# Side-chain recognition between a minibinder and a cofactor biosynthesis protein

The target was a dinitrogenase iron-molybdenum cofactor biosynthesis domain-containing protein from Methanobacteriaceae.

Target sequence: MKIAVASSGDDIKSEASRFFGRAQFFIIAEIKNGKIEFFKSVANSATSESSGAGIKAAQLIANEGVDAIISTAIGPNAFELLNNLNIKIYKSTQGSVEENLKLFNQGKLQEVTSPATTRGRRGGRIL

Starting binder sequence: SFLSDKEKEEIKKILRPITRTLLLLWIYYVRRAKAGIDVRRSERIASTLQDMIRILGQILDALDQ

Backbone model:
């Protein structure tokens, strides 16, 4: 199973990024039997985009052939693209990339099934 | 603009499958180039597809504003 994690740095001990489209790196990890067998980093060229960074980041991730991503809130356009490519999305938690991968392997990360911006004031209270 | 939220969502429903299709084609040609198959043409097509995906990303972001 191949997983991408939005990261602030190029190592599995780096903090998970608070951004998807503007994350500095994505860590691409191959998981087998609940263990990290291999990982690499990909510098995220989408950070230089004035607009469309979410779509470009999703493009970079899709090119890695991942089954899922672990990230913070993802805008509606990137969400829909990843979803239409059958790439599952899990919400990252505070901590390192490695800690987030451990929580993912334990089934403790929440799957994201809707984009973060679909909840407006009229559909619910978000203060 | 004069577009309603419903009209914006309808346009996005049309553009998103197009963006997905272009992305799948882009991946195909990137992988052909990496495999050494028709490298120059594959890279040229991939570059054009990347520009199209970038423009669609910009349009989709504008419809969210």
């Amino acid at each position: 199973m191949k997983i991408a994690v939005a990261s602030s740095g190029d190592d599995i001990k780096s903090e998970a990024s608070r951004f998807f489209g503007r994350a500095q790196f994505f860590i691409i990890a191959e998981i087998k039997n609940g263990k990290i067998e291999f990982f690499k980093s990909v510098a995220n060229s989408a950070t230089s985009e004035s607009s469309g960074a979410g779509i470009k980041a999703a493009q970079l991730i899709a090119n890695e052939g991942v089954d899922a991503i672990i990230s913070t809130a993802i805008g509606p356009n990137a969400f829909e693209l990843l979803n239409n490519l059958n790439i599952k999305i899990y919400k990252s938690t505070q901590g390192s990339v490695e800690e987030n991968l451990k929580l993912f392997n334990q089934g403790k990360l929440q799957e994201v099934t809707s984009p973060a911006t679909t909840r407006g004031r009229r559909g619910g209270r978000i203060l | 603009s004069f577009l309603s939220d419903k009209e914006k969502e309808e346009i996005k429903k049309i553009l998103r499958p197009i963006t997905r299709t272009l992305l799948l084609l882009w991946i195909y040609y990137v992988r052909r180039a990496k495999a050494g198959i028709d490298v120059r043409r594959s890279e040229r097509i991939a570059s054009t597809l990347q520009d199209m995906i970038r423009i669609l990303g910009q349009i989709l972001d504008a419809l969210d504003q």

All structures and binding outcomes described here were predicted by computation, and none was measured in an assay.

## Around target Gln59 and Asn77

The first trial combined W26K and R31M in the binder's first helix, and the variant was predicted to bind far more loosely than the starting design. Binder Trp26 had rested against target Gln59 and Asn63, while Arg31 only grazed that area. The variant could not be placed reliably on the target. Loss of the broad indole surface was a plausible cause, but the two mutations were not tested separately.

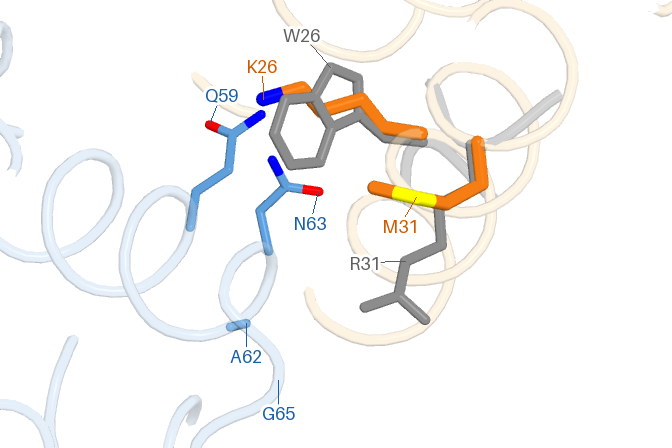
W26K and R31M overlaid on the starting pose, with old side chains in gray, new ones in orange, and target Gln59, Ala62, Asn63 and Gly65 in blue. These views use one predicted model apiece and draw its polar contacts as dashes; the text counts only contacts that most of the models share.

With Q50D engineered into the second helix, the binder was predicted to be a far tighter partner. Gln50 had made little contact with target Lys56 and Gln59, whereas aspartate formed a salt bridge to the lysine and a hydrogen bond to the glutamine. Binder Arg54 also settled against target Glu49. A carboxylate suited to both a positive charge and an amide donor probably explained the gain, and this variant became the running best.

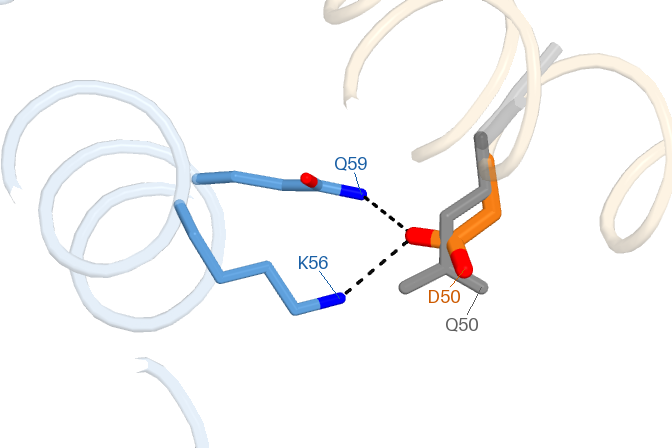
Q50D beside target Lys56 and Gln59.

The D64S variant, altered near the binder's C-terminus, was expected to bind about as well as the running best. Serine kept the hydrogen bond that aspartate had made to target Asn77, suggesting that a negative charge was unnecessary here. Asp64 was retained.

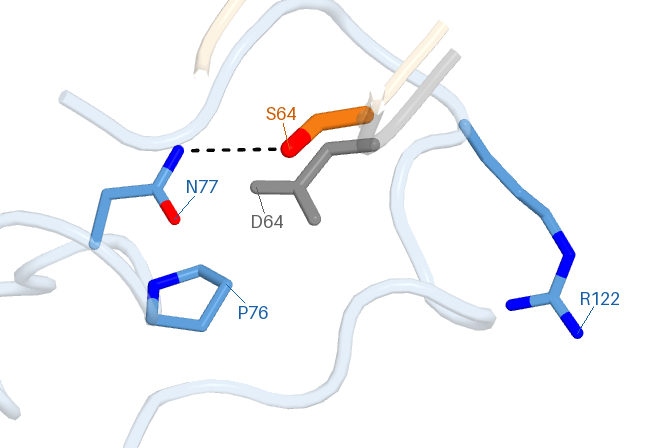
D64S beside target Pro76, Asn77 and Arg122.

Given L24S and I53E, one in each helix, the next variant was expected to fall far short of the running best. Binder Leu24 had lain against target Leu85, and binder Ile53 against target Gln59. With polar groups replacing both, no dependable binding arrangement emerged. Lost nonpolar packing or the cost of burying a charge could have been responsible, and neither mutation was kept.

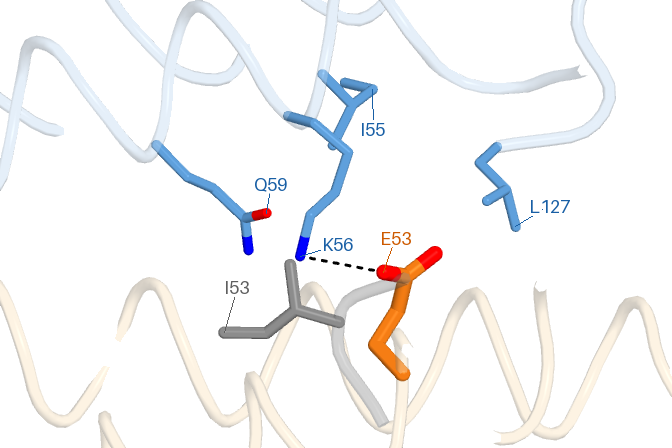
I53E among target Ile55, Lys56, Gln59 and Leu127.

## Target Asn84 and the Gly52 loop

Predicted binding by the R20H variant resembled that of the running best. In the binder's first helix, Arg20 had leaned on target Asn84 and donated a hydrogen bond to its backbone. Histidine gave up that bond but touched target Leu81, Asn84 and Leu85, while binder Leu24 lost its contact with Leu85. The gains and losses may have cancelled, and arginine stayed.

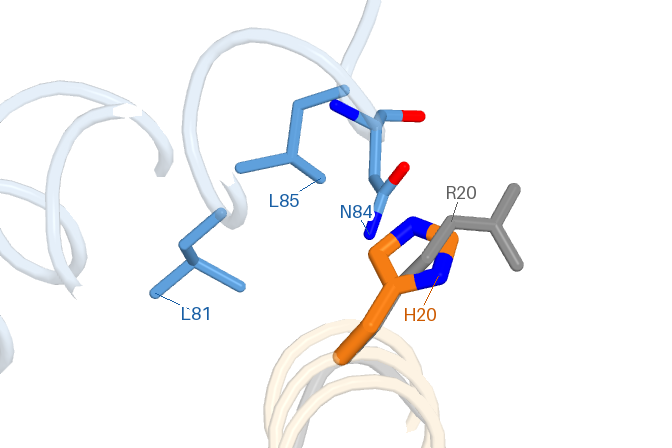
R20H facing target Leu81, Asn84 and Leu85.

For D61N, late in the second helix, the prediction was looser binding. Asp61 had formed hydrogen bonds to target Asn77 and the backbone of target Gly52, but asparagine only brushed these residues. Because the two side chains are nearly the same size, the site appeared to favor the carboxylate, whose oxygens both accept hydrogen bonds. Asp61 remained.

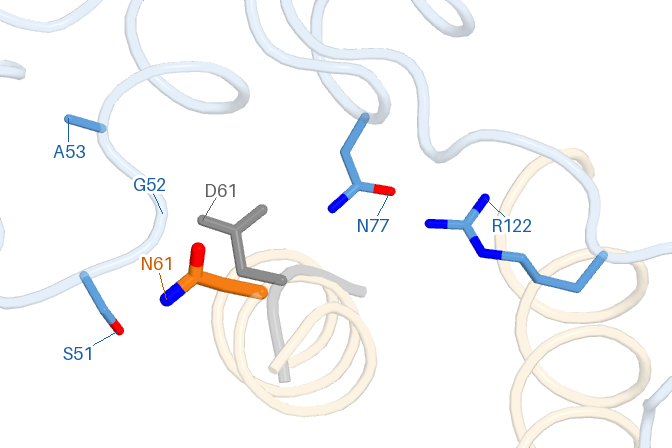
D61N near target Ser51, Gly52, Ala53 and Asn77.

When R20A was introduced, the modelled affinity was essentially unchanged. Alanine still touched target Asn84 but could not bond to its backbone, and binder Arg54 lost its packing and salt bridge with target Glu49. As with histidine, the result implied that the long arginine at position 20 added little overall. The running best stood.

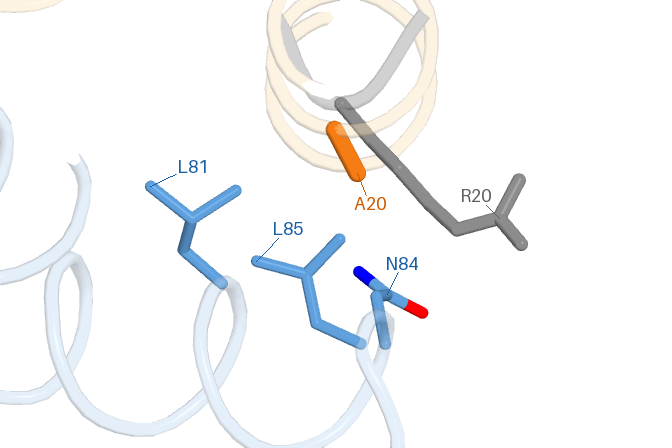
R20A facing target Leu81, Asn84 and Leu85.

## Between the target helices bearing Gln59 and Leu81

The I53Y variant was expected to bind less tightly than the running best. Isoleucine had contacted target Gln59, and tyrosine additionally reached target Ile55 and Leu81, with a hydrogen bond to the Ile55 backbone. However, binder Arg16 lost its bond to target Asn77, and binder Arg20 and Leu23 lost packing against target Asn84 and Leu85, respectively. The bulky ring may have disturbed the seating of the first helix, and it was not adopted.

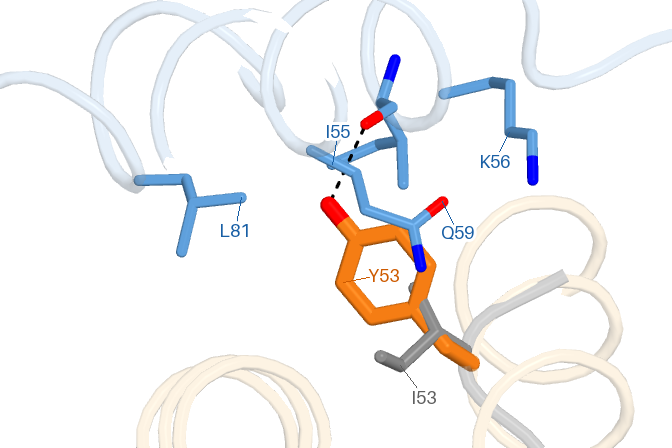
I53Y among target Ile55, Lys56, Gln59 and Leu81.

Given L23V in the first helix, the binder was expected to surpass the running best. Leucine had touched target Gln59, Leu81 and Leu85. Valine kept the contacts with Gln59 and Leu81, and binder Arg16 lost its hydrogen bond to target Asn77. These changes did not explain the improvement, although a smaller nonpolar side chain may have fitted more comfortably. L23V was carried forward with Q50D.

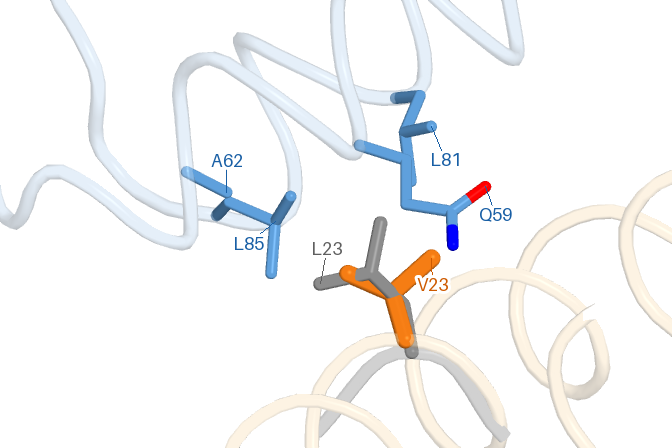
L23V among target Gln59, Ala62, Leu81 and Leu85.

Computed binding by the variant carrying W26F and D61L trailed far behind that of the running best. The mutations shrank the ring that had covered target Gln59 and Asn63 and removed the carboxylate bonded to target Gly52 and Asn77. No trustworthy model of the complex resulted, and both were set aside. The earlier D61N result made the lost carboxylate a likely contributor, though the effect of phenylalanine remained unknown.

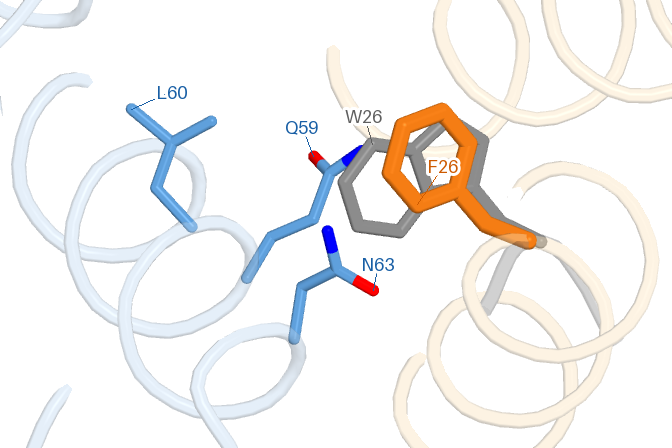
W26F overlaid on the earlier design's pose, beside target Gln59, Leu60 and Asn63.

## The rims near target Asn77 and Asn63

For R16Y and R20A together, a turn apart on the first helix, the prediction was tighter binding. Arg16 had touched target Glu80, and tyrosine kept that contact while also lying against target Asn77 and hydrogen bonding to it. Ala20 still met target Asn84 and Leu85, without arginine's backbone bond. Elsewhere, binder Val23 parted from target Leu81, and binder Arg54 from target Glu49. Since R20A alone had been neutral, tyrosine was the likelier source of the gain, although that test preceded L23V. Both mutations entered the running best.

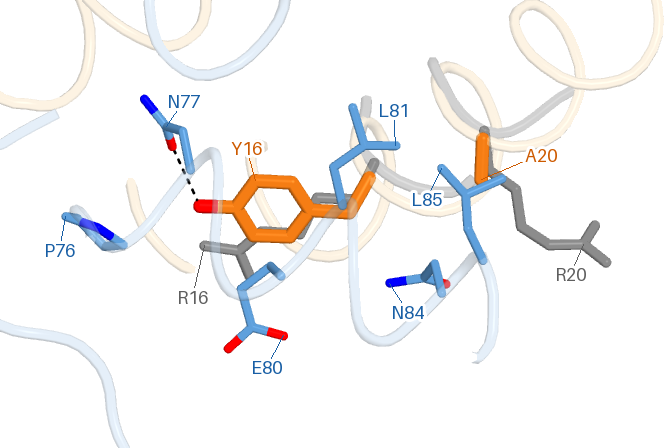
R16Y and R20A along target Asn77, Glu80, Leu81, Asn84 and Leu85.

With P17N and I27Q built into the first helix, the binder was predicted to be a looser partner. Position 17 scarcely reached target Asn84 in either form. Ile27 had nestled against target Ala62 and Asn63, and glutamine exchanged that packing for a hydrogen bond to the Ala62 backbone. Binder Asp61 gained a bond to target Ser51, but binder Arg31 lost its bond to the target Asn63 backbone, and binder Leu60 lost its hold on target Asn77. The contacts pointed toward I27Q without isolating it, and the pair was dropped.

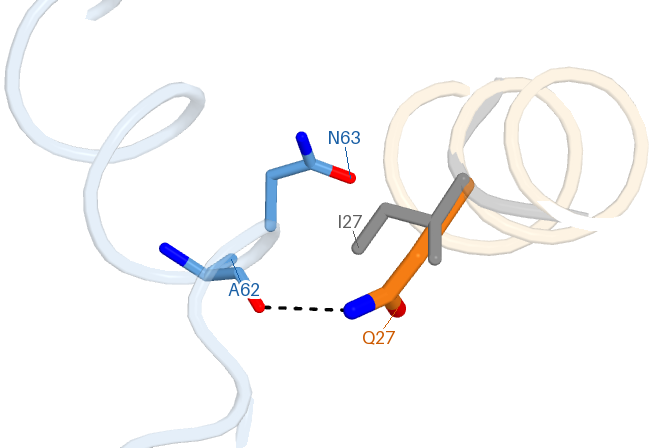
I27Q beside target Ala62 and Asn63.

The D64Y variant was expected to match the running best. Tyrosine traded aspartate's hydrogen bond to target Asn77 for packing against target Pro76 and Arg125, while binder Leu60 ceased to pack against Asn77. The new ring contacts may have offset those losses, and the running best was unchanged.

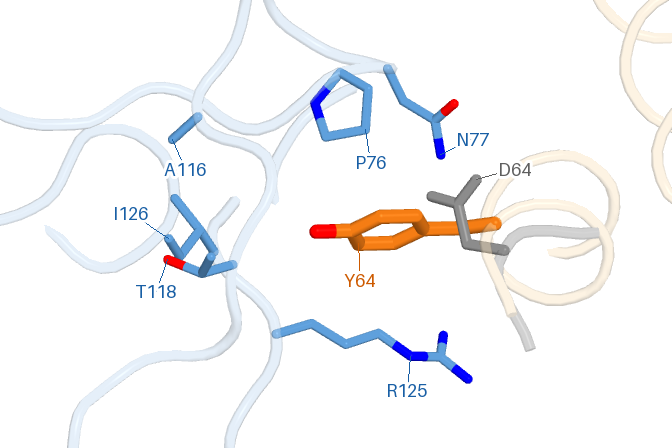
D64Y near target Pro76, Asn77, Thr118 and Arg125.

Given D64L, the binder was again expected to equal the running best. Leucine lay against target Pro76 and Asn77 without the hydrogen bond, and binder Leu60 once more lost its packing against Asn77. With serine, tyrosine and leucine all tolerated, this end of the helix appeared to make few chemical demands. Asp64 stayed.

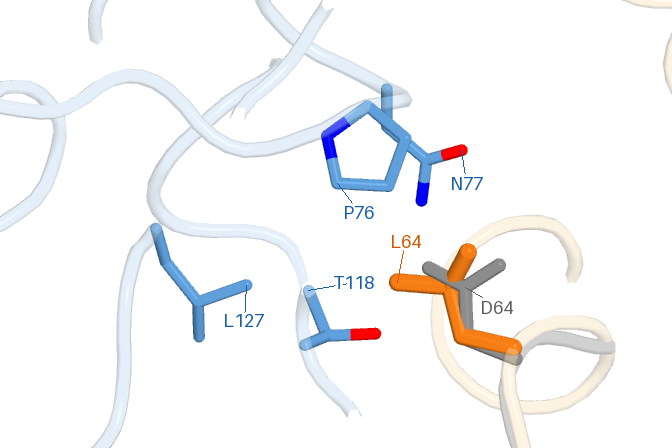
D64L near target Pro76, Asn77, Thr118 and Leu127.

## The surface around target Gln59 and Ile55

Modelled binding by the W26Y variant was comparable to that of the running best. Tyrosine covered target Gln59 and Asn63 as tryptophan had, although binder Arg31 lost its bond to the Asn63 backbone and binder Leu60 its packing against target Asn77. Either flat ring seemed able to serve against these amide side chains. Trp26 was kept.

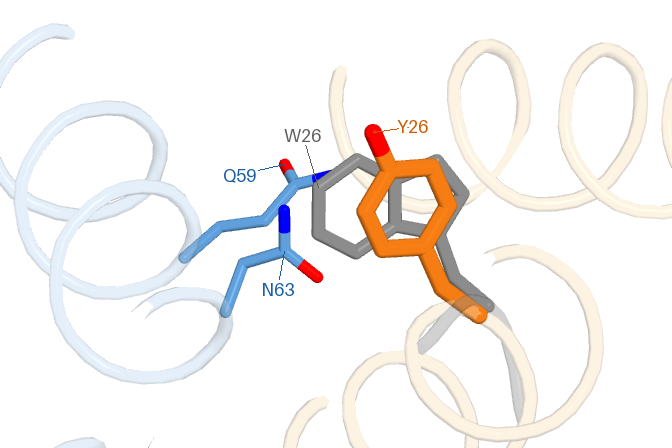
W26Y beside target Gln59 and Asn63.

For K12Q with V23F, both in the first helix, the prediction was weaker binding. Lys12 had hardly engaged the target, whereas glutamine formed hydrogen bonds to target Asn77 and Arg119. Phenylalanine kept valine's contacts with target Gln59 and Leu85 and added Ile55, Ala58 and Leu81. Binder Tyr16 also reached target Leu81, and binder Asp64 formed a salt bridge with target Arg119, though binder Leu60 lost packing against Asn77. The richer contacts did not account for the decline. Crowding at position 23 would fit the earlier preference for valine over leucine, but K12Q could not be excluded. Neither was carried forward.

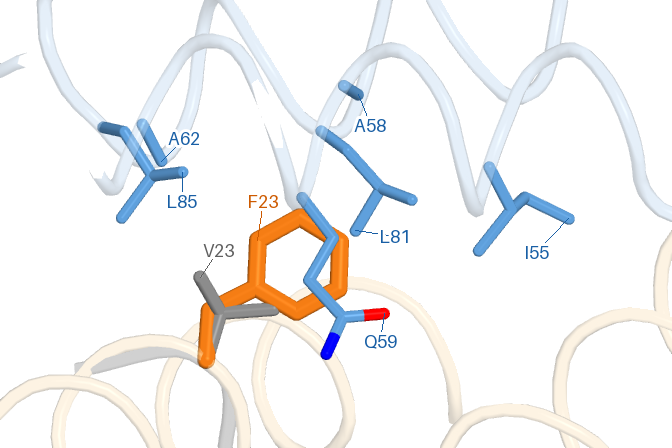
V23F among target Ile55, Ala58, Gln59, Leu81 and Leu85.

With L60Q in the second helix, the binder was predicted to hold the target more loosely. Leucine had spanned target Ile55 and Asn77, and its backbone had hydrogen bonded to Asn77. Glutamine kept only the packing against Asn77, and neighboring Asp61 also lost its bond to that residue, although binder Val23 regained target Leu81. The nonpolar leucine probably helped position the nearby polar groups, and it was retained.

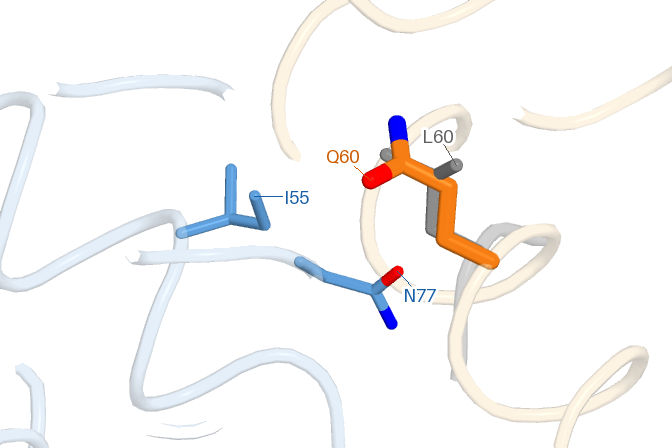
L60Q beside target Ile55 and Asn77.

## The interface as a whole

The best design overall carried R16Y, R20A, L23V and Q50D. It was predicted to bind far more tightly than the starting design, with a confidently modelled interface.

Final binder sequence: SFLSDKEKEEIKKILYPITATLVLLWIYYVRRAKAGIDVRRSERIASTLDDMIRILGQILDALDQ

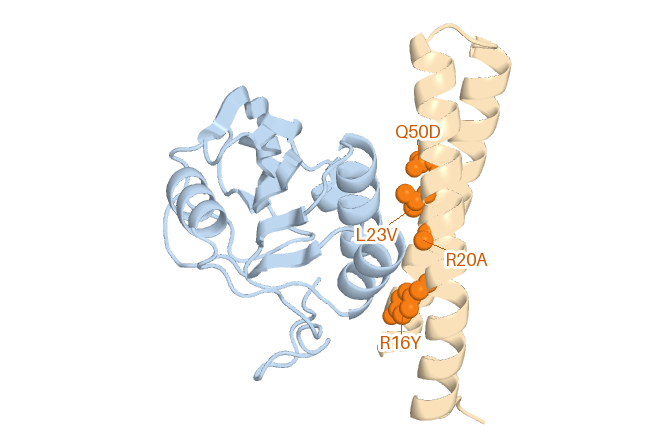
The final complex, with the target in pale blue, the binder in pale orange, and side chains that differ from the start as orange spheres.

The predictions favored a binder with a compact nonpolar center flanked by well-placed carboxylates. Binder Asp50 paired with target Lys56 and Gln59, while binder Asp61 engaged target Asn77 and the Gly52 backbone, where even the corresponding amide fared worse. In the center, single mutations supported valine at binder position 23, isoleucine at 53 and leucine at 60. Paired mutations gave less certain support to nonpolar Leu24 and Ile27, and to Tyr16 against target Asn77 and Glu80. Binder position 26 accepted tryptophan or tyrosine over target Gln59 and Asn63, and positions 20 and 64 tolerated varied side chains.

The predictions disfavored removing the charge at binder position 61, replacing the aliphatic contact residues with polar ones, and placing a large ring at position 53 or, less certainly, 23. They favored side chains that fitted the site over those that simply touched more of the target.